Nanobody substitutions against a Chloroflexota NTPase

The target was an NTPase from Chloroflexota, and the chain used here may represent only one domain of the protein.

Target sequence: MTAPALWLLTGPRGAGKTLFCRRFAEHARAAGWEAAGLLSPAVFENGVKTGILAENLQTGETRPLASAASRPPFDLQLGDWFFDRAALDWGSRVLEDSLPCDLLIVDELGPLELLRAAGWASALPALRQTAYRLGLIVVRTELAANARAALPVAGTIHLDRSSAPEAEALRWWEQLSGDSPA

Starting nanobody sequence: QVKLEESGGGLVQAGGSLRLSCAASERSDGILKMAWFRQAPGAEREFVAVINWSNGSTYYADSVKGRFTISRDNAKVTVYLQMNNLKREDTAVYFCAVKVLRYNDGQEYRKIYWGQGTQVTVSS

Computed backbone of the complex, before any changes:
């Protein structure tokens, strides 16, 4: 039986990383695995990203997490976005309550978490506990080295805009879940 | 709601063995997993082992693999941790955890309950 493994998912915006994560979780659940974690789906208005949701992967419950504009309750500026502090706290609790599980997904850890000890940075100790069979963490390509320094990363899945994210999710699920080497 | 009672900790010499037990003090329906964690002084709590309740599958932290075995007794709602070839690095408070399926107004959710911990001390 192999040790728990944490994998990074990288790629540019629009490569389908969130769709990959959802399909990967669906495959895990079909195999009897408990999938849990936190997603950050984008909110679009007229083709423009205007906000971010926090979504509990296990339950489907969401909170508006961030807005492109400063307006209540989005008054905590972190990078280029204005966050709702209560939604950040909620997301931290979701991550804590996800473990132990079989598949943990965190979409996304960014510069705030990896460089500035902000946002969901409290998730890093939980991820190091490795109370999962498989973990999948979405990280920008340029932050992959920072993620490897902070977390026990076993490997990286790289998508680009020509990738078929649903097919890649199945292919990687089969590679990582089944006859994984010891 | 679910209370967990750990037992079996104590002082043991390096190379020795201990068996930990963790029993629910009241019946717990909907158990998904039971697990062991540990925390040494000044350190973060770390995962040790987990057993999936429905099918008995297990997985372990690298640091204990091959030395520790998690097992269960479904009828007693009890999980065990057999710890062999103990090392000084295994000295810690060991915590039992259970992840259960719960319902509120017909909606499913998951909840984790933790035990109080039992001390394991490995002497040279």
């Amino acid at each position: 039986m192999t040790a728990p493994a944490l994998w990074l998912l990288t790629g540019p915006r629009g490569a389908g990383k969130t769709l990959f994560c959802r399909r990967f979780a669906e495959h895990a659940r079909a195999a009897g695995w408990e999938a849990a974690g936190l997603l950050s789906p984008a909110v679009f208005e007229n083709g423009v990203k205007t906000g971010i949701l926090a979504e509990n992967l296990q339950t489907g419950e969401t909170r508006p997490l961030a807005s492109a504009a400063s307006r209540p309750p989005f008054d905590l500026q972190l990078g280029d976005w204005f966050f709702d502090r209560a939604a950040l706290d909620w997301g931290s609790r979701v991550l804590e309550d996800s473990l132990p599980c079989d598949l943990l997904i965190v979409d996304e850890l960014g510069p705030l978490e990896l460089l500035r000890a902000a946002g969901w940075a409290s998730a890093l100790p939980a991820l190091r506990q490795t109370a999962y069979r498989l973990g999948l963490i979405v990280v920008r390509t340029e932050l992959a080295a920072n993620a490897r320094a902070a977390l026990p990363v076993a490997g990286t899945i790289h998508l680009d805009r020509s990738s078929a994210p649903e097919a890649e999710a199945l292919r990687w699920w089969e590679q990582l879940s089944g006859d994984s080497p010891a | 709601q679910v209370k967990l009672e750990e037992s079996g900790g104590g002082l043991v010499q390096a190379g020795g063995s201990l068996r930990l037990s963790c029993a629910a003090s009241e019946r717990s329906d909907g158990i998904l997993k039971m697990a062991w964690f540990r925390q040494a002084p000044g350190a973060e709590r770390e995962f040790v082992a987990v057993i999936n309740w429905s099918n008995g599958s297990t997985y372990y932290a690298d640091s204990v693999k091959g030395r520790f075995t998690i097992s269960r007794d479904n009828a007693k709602v009890t999980v065990y941790l057999q710890m062999n070839n103990l090392k000084r690095e295994d000295t810690a408070v060991y915590f039992c955890a259970v992840k259960v399926l719960r319902y509120n107004d017909g909606q499913e959710y998951r909840k984790i309950y933790w035990g109080q911990g039992t001390q394991v001390t490995v002497s040279s």

The site consisted mostly of loops. It included the target's N-terminus, Glu34, Gln58, the stretch from Asp97 to Asp102 and the loop around Ala131, so acidic side chains lay close to nonpolar ones and to accessible backbone. Residues are numbered sequentially along each chain, without an antibody numbering scheme. All structures and effects on binding came from computational prediction, and none was measured.

In the starting nanobody, Lys33 of CDR1 and Lys99 of CDR3 both formed salt bridges with target Glu34. Tyr59 of CDR2 and the framework residues Phe37 and Phe47 gathered around target Ala131. Each mutant was compared with its parent, meaning the best design at that point, which was initially this starting sequence.

Under the substitution of glutamate 108 to alanine, predicted affinity for the target went down. This CDR3 glutamate had no consistent contact with the target, and the mutant could not be placed with confidence, so the contacts did not explain the loss. The parent was kept.

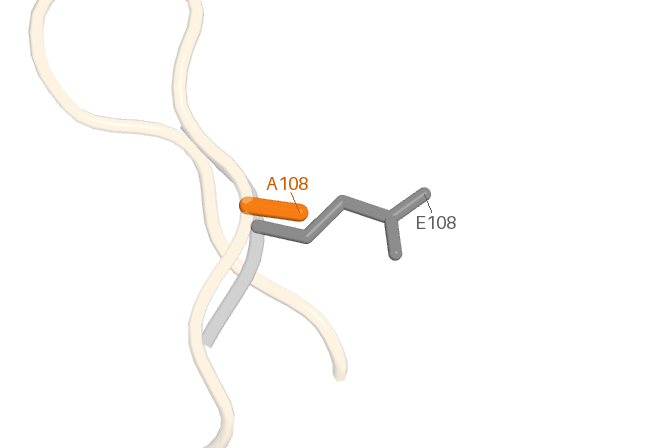
Glutamate 108 to alanine, with the old side chain in gray and the new one in orange; target residues, blue in the close-ups, are too distant to appear here. Dashes in these pictures mark polar contacts in a single prediction; some don't hold up in repeat predictions, and the text doesn't count them.

The mutant combining serine 28 to alanine with arginine 110 to tyrosine, set against the parent, was predicted to be a far weaker binder. Ser28 in CDR1 had no regular partner on the target, while Arg110 in CDR3 had rested against target Gln58. No reliable complex emerged, and the loss could not be assigned to either substitution. The pair was dropped.

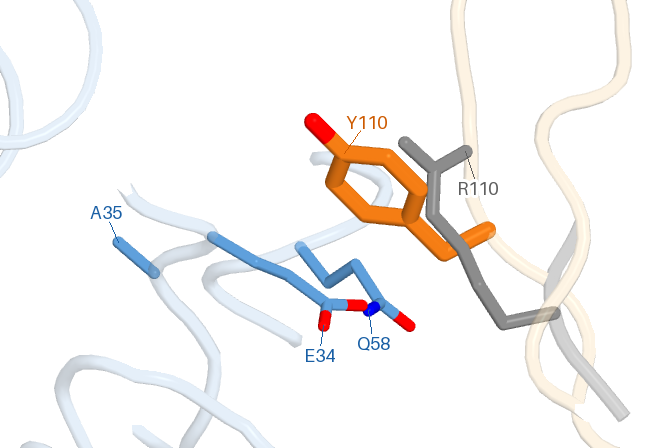
Arginine 110 to tyrosine, with target Glu34, Ala35 and Gln58.

For asparagine 52 to histidine with arginine 110 to glutamine, the model returned severely impaired binding. In the parent, Asn52 of CDR2 only grazed target Asp102, and Arg110 lay against target Gln58. A bulkier ring at one position or the loss of charge at the other may have mattered, but the mutant's placement was too uncertain to tell. Neither substitution was kept.

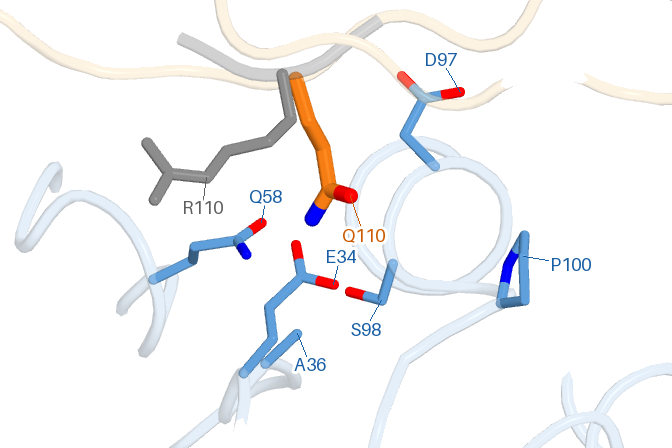
Arginine 110 to glutamine, overlaid on the parent's pose, near target Glu34, Gln58, Asp97 and Pro100.

Glutamine 107 to threonine was classed as roughly affinity-neutral in the prediction. Neither side chain made a lasting contact from this CDR3 position, which was consistent with the exchange of one neutral polar group for another mattering little. The parent stayed as it was.

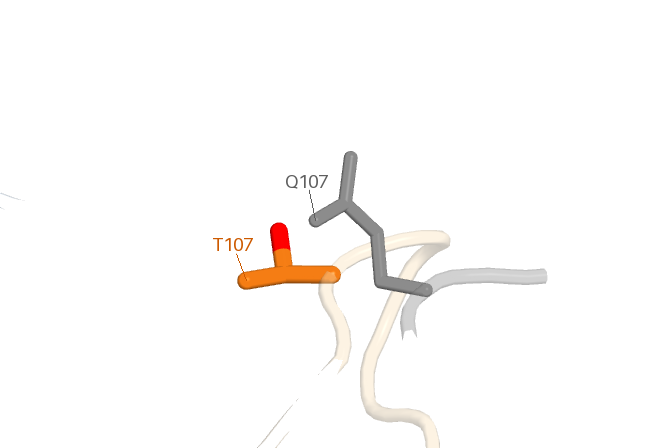
Glutamine 107 to threonine, with no target residue near enough to be drawn.

Tyrosine 59 to glutamate made predicted binding far weaker. The tyrosine had packed against target Met1, Ala131, Tyr132 and Arg133 and hydrogen-bonded to the backbone of Cys101 and Tyr132. With glutamate, the model found no convincing arrangement for the complex. The substitution removed a broad aromatic surface and probably brought a negative charge near target Asp102, either of which could have been costly. Tyr59 was retained.

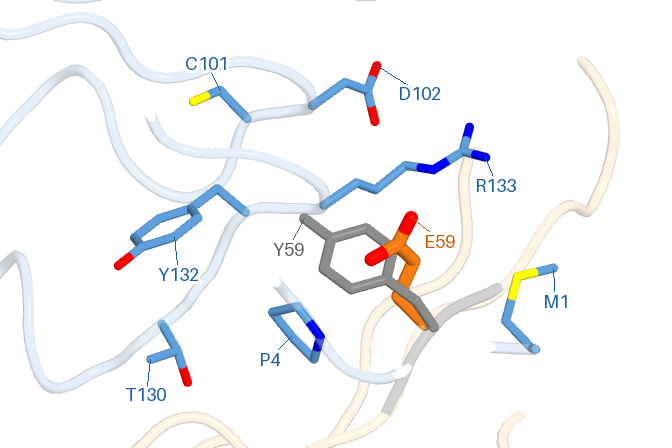
Tyrosine 59 to glutamate, overlaid on the parent's pose, among target Met1, Cys101, Asp102, Tyr132 and Arg133.

Under alanine 35 to serine together with tyrosine 59 to glutamate, computed affinity fell sharply. Ala35 in CDR1 had only brushed target Pro100, and this mutant also lacked a dependable placement. Since the glutamate alone had caused a large loss, the result showed only that the serine did not rescue it. The mutant was discarded.

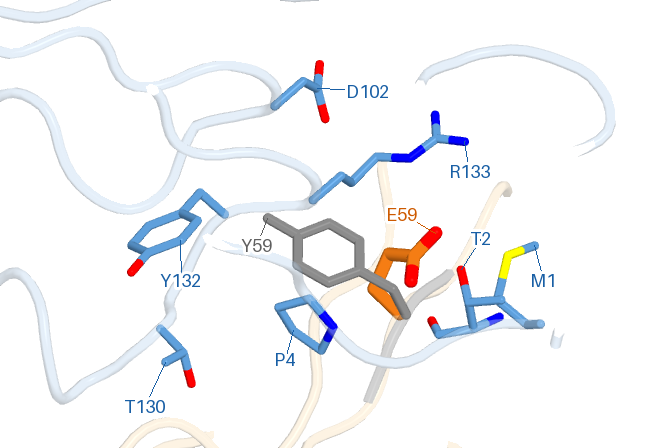
Tyrosine 59 to glutamate in the double mutant, overlaid on the parent's pose, with target Met1, Thr2, Asp102, Tyr132 and Arg133.

The mutant carrying leucine 32 to threonine and lysine 33 to methionine was a stronger predicted binder than the parent. In CDR1, Leu32 had scarcely reached target Glu34, whereas Thr32 hydrogen-bonded to it. Lys33 had formed salt bridges with target Glu34 and Asp102 and packed against Glu34, Pro100 and Cys101. Met33 gave up the bridges and lay against Pro100, Cys101 and Asp102. Nanobody Asn52 also gained a hydrogen bond to the backbone of target Gly32.

A plausible reading was that methionine suited the nonpolar proline and cysteine without the cost of burying a charge, while threonine supplied a polar partner for the glutamate. Their separate contributions were unknown, and both passed into the new parent.

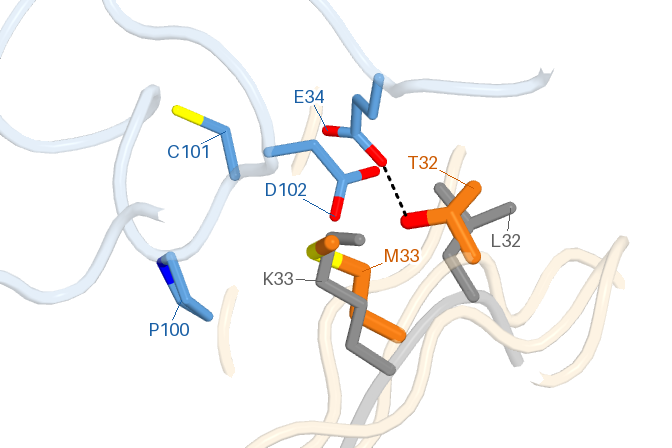
Lysine 33 to methionine and leucine 32 to threonine, with target Glu34, Pro100, Cys101 and Asp102.

For isoleucine 31 to valine with arginine 110 to tyrosine, the model indicated improved binding. Position 31 in CDR1 had no persistent contact before or after. Arg110, which in this parent formed a salt bridge with target Glu34 and touched Gln58, gave way to a ring lying across Gln58 and Thr59. Nanobody Lys99 gained a hydrogen bond to target Gln58, while framework Arg45 lost a backbone hydrogen bond with target Gln129.

The wider packing may have outweighed the lost bridge. However, the same tyrosine had fared badly alongside Ala28 in the starting design, so any benefit apparently depended on the accompanying residues. This mutant became the parent, carrying both Val31 and Tyr110.

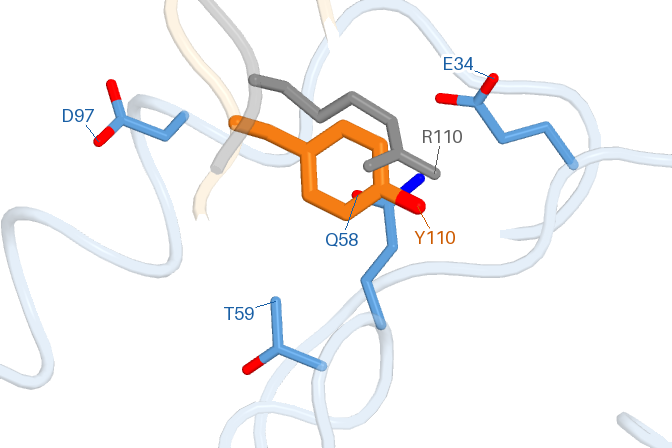
Arginine 110 to tyrosine, with target Glu34, Gln58, Thr59 and Asp97.

Glutamate 108 to tyrosine with tyrosine 110 to methionine was predicted to be strongly affinity-reducing. Glu108 now lay against target Thr59, and Tyr108 did the same, adding no new partner. Met110 kept the contact with target Gln58 but lost that with Thr59. A flexible chain may have covered this patch less well than a flat ring, although the change at 108 could also have been responsible. The parent was retained.

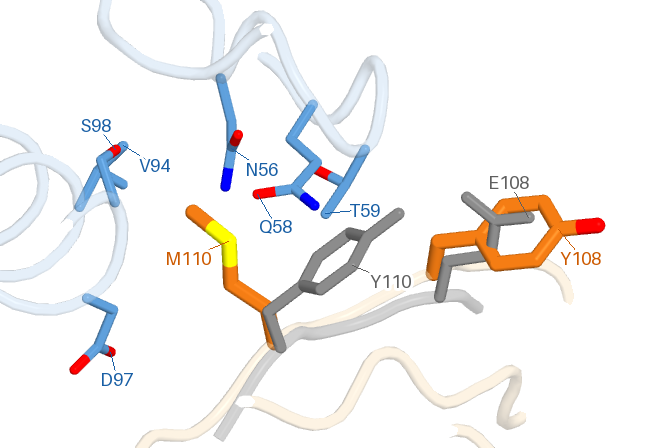
Tyrosine 110 to methionine and glutamate 108 to tyrosine, near target Asn56, Gln58, Thr59 and Asp97.

Serine 57 to aspartate with tyrosine 110 to asparagine made modelled binding weaker. Ser57 in CDR2 had been at the edge of contact with target Arg133, and the aspartate formed a salt bridge with it. Asn110 hydrogen-bonded to target Asn56 but no longer covered Gln58 and Thr59. The new polar interactions, which would have competed with water, apparently did not repay the lost packing. Neither substitution was carried forward.

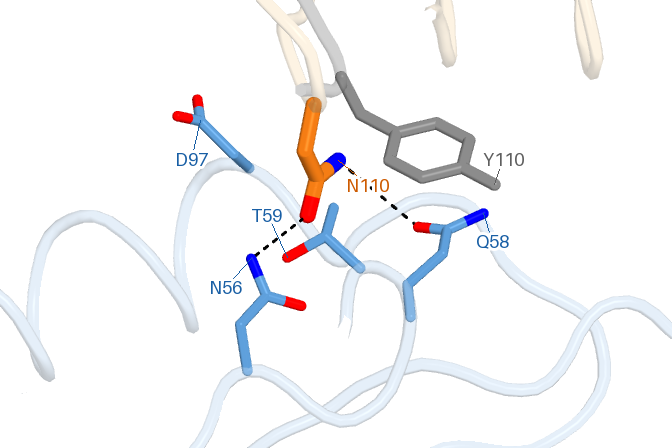
Tyrosine 110 to asparagine, with target Asn56, Gln58, Thr59 and Asp97.

Under asparagine 52 to tyrosine and tyrosine 59 to tryptophan, expected affinity dropped steeply. Tyr52 still hydrogen-bonded to target Asp102 and also packed against it, but lost the bond to the Gly32 backbone. Trp59 packed against target Pro4, Ala131, Tyr132 and Arg133 without the tyrosine's bonds to the backbone of Cys101, Ala131 and Tyr132.

The effects spread beyond CDR2. Nanobody Thr32 lost its bond to target Glu34, and Met33 came away from target Glu34 and Cys101. New links formed from nanobody Glu44, Phe47 and Lys111 to target Arg128, Gln129 and Asp97, respectively. This suggested that the larger rings had shifted the nanobody at the expense of more valuable contacts. The parent was kept.

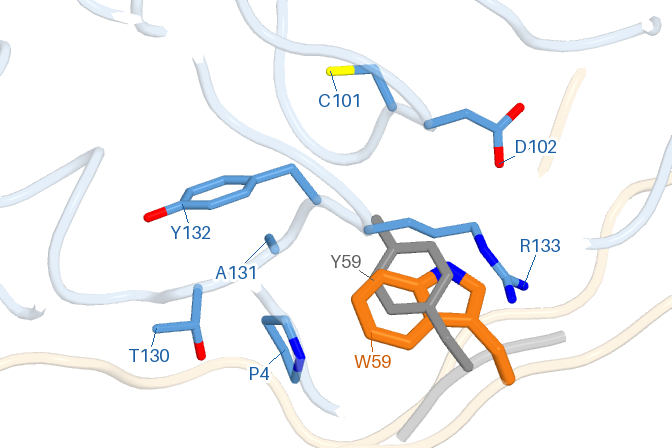
Tyrosine 59 to tryptophan, among target Pro4, Cys101, Ala131, Tyr132 and Arg133.

The mutant with glutamate 108 to tyrosine and isoleucine 112 to alanine was computed to bind far more weakly than the parent. Ile112 in CDR3 had rested on target Asp97, whereas alanine held no stable contact. Position 108 left target Thr59, and the tyrosine instead packed against Pro41, Val43 and Leu53, with a hydrogen bond to Glu55 and a backbone-to-backbone bond with Phe44. These partners lay outside the original site, implying a different binding arrangement, and the mutant was rejected despite that residue's richer contacts.

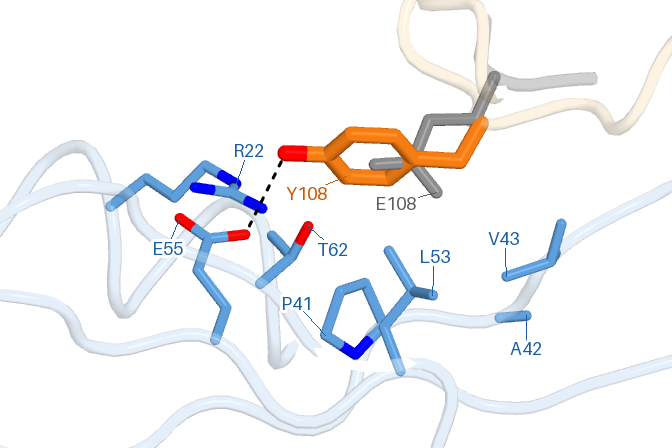
Glutamate 108 to tyrosine, with the parent overlaid on the mutant's pose, near target Pro41, Val43, Leu53 and Glu55.

For isoleucine 112 to valine, the model gave improved binding. The isoleucine's packing against target Asp97 was replaced by glancing contacts with Asp97, Leu99 and Pro100, which did not in themselves explain the gain. A slightly smaller branched side chain may have let CDR3 settle more comfortably. Val112 was carried into the new parent.

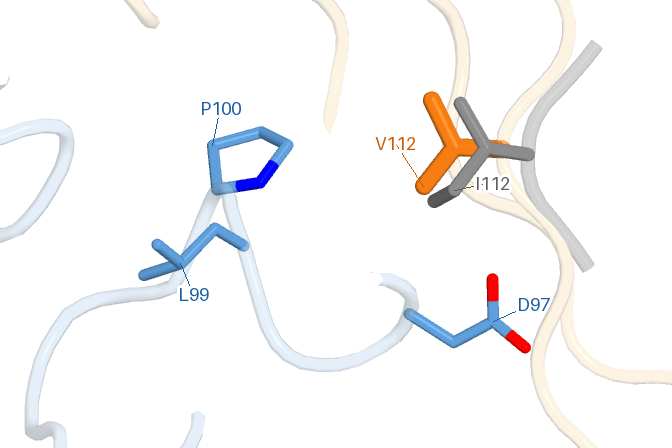
Isoleucine 112 to valine, with target Asp97, Leu99 and Pro100.

Lysine 99 to arginine came out as strongly affinity-reducing in the prediction. The lysine had packed against target Glu34, formed a salt bridge with it, and hydrogen-bonded to Gln58 and the backbone of Ser98 and Pro100. Arginine preserved the charge, yet yielded no trustworthy complex. Its broad, flat guanidinium group probably could not fit among partners arranged around a compact amine. Lys99 stayed.

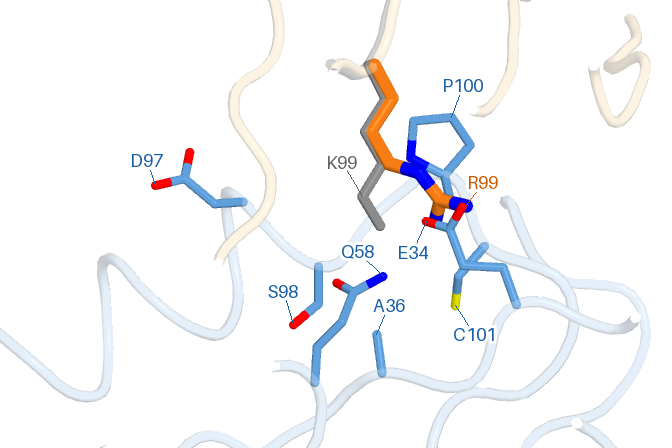
Lysine 99 to arginine, overlaid on the parent's pose, among target Glu34, Gln58, Ser98 and Pro100.

Methionine 33 to histidine made predicted binding much weaker. Histidine touched target Glu34, Pro100 and Cys101, as methionine did in this parent, and added a hydrogen bond to Glu34. Nanobody Lys99 gained packing against target Pro100, and Lys111 a salt bridge with target Asp97, but Asn52 lost its bond to the backbone of target Gly32. The contacts poorly accounted for so large a loss, though the rigid polar ring may have fitted less well than pliable methionine. The substitution was dropped.

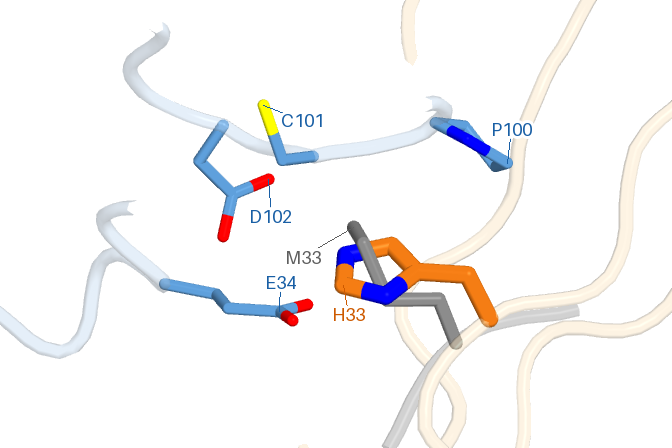
Methionine 33 to histidine, with target Glu34, Pro100, Cys101 and Asp102.

Under serine 57 to aspartate with valine 112 to arginine, predicted affinity went down. Asp57 again formed a salt bridge with target Arg133. Arg112 replaced the valine's light contacts with packing against target Pro100 and hydrogen bonds to the backbone of Glu96 and Leu99, and nanobody Ala35 also closed onto Pro100. Stripping water from the new charges may have cost more than these contacts returned, but neither substitution was tested alone. The parent was unchanged.

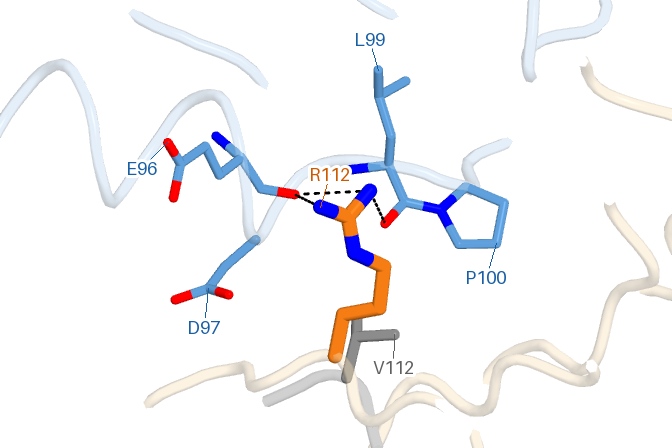
Valine 112 to arginine, with target Glu96, Asp97, Leu99 and Pro100.

The best design overall combined isoleucine 31 to valine, leucine 32 to threonine, lysine 33 to methionine, arginine 110 to tyrosine and isoleucine 112 to valine. It was predicted to bind far better than the starting nanobody, and its interface was modelled with confidence.

Final nanobody sequence: QVKLEESGGGLVQAGGSLRLSCAASERSDGVTMMAWFRQAPGAEREFVAVINWSNGSTYYADSVKGRFTISRDNAKVTVYLQMNNLKREDTAVYFCAVKVLRYNDGQEYYKVYWGQGTQVTVSS

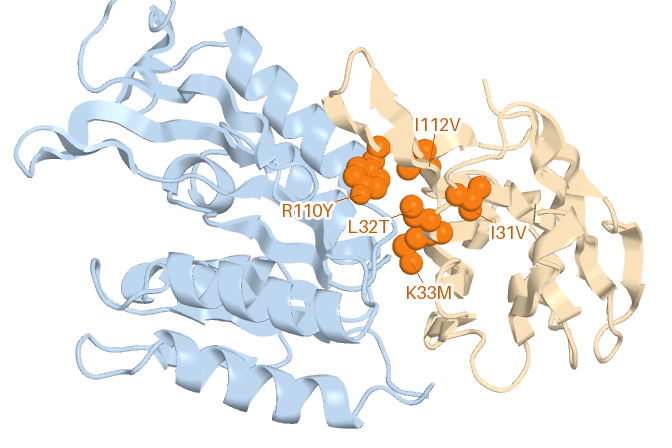
The whole final complex, with the target in pale blue, the nanobody in pale orange and the side chains that differ from the start as orange spheres.

The predictions favored a binder anchored by lysine at 99, whose amine met target Glu34 and nearby backbone, and tyrosine at 59, which combined packing with backbone hydrogen bonds around target Cys101 and Tyr132. They also favored flexible, nonpolar methionine at 33 over target Pro100 and Cys101, and a modest branched residue, valine, at 112. Paired substitutions gave less direct support for small polar residues at 32 and 52, facing target Glu34, Gly32 and Asp102, and for an aromatic ring at 110 across target Gln58 and Thr59. Framework Phe37 and Phe47 packed against target Ala131 but were never varied. The predictions disfavored glutamate at 59, arginine at 99, histidine at 33, enlarging 52 and 59 together, and every mutant that replaced Glu108. Extra salt bridges brought no predicted gain in mutants that also disturbed these preferred positions.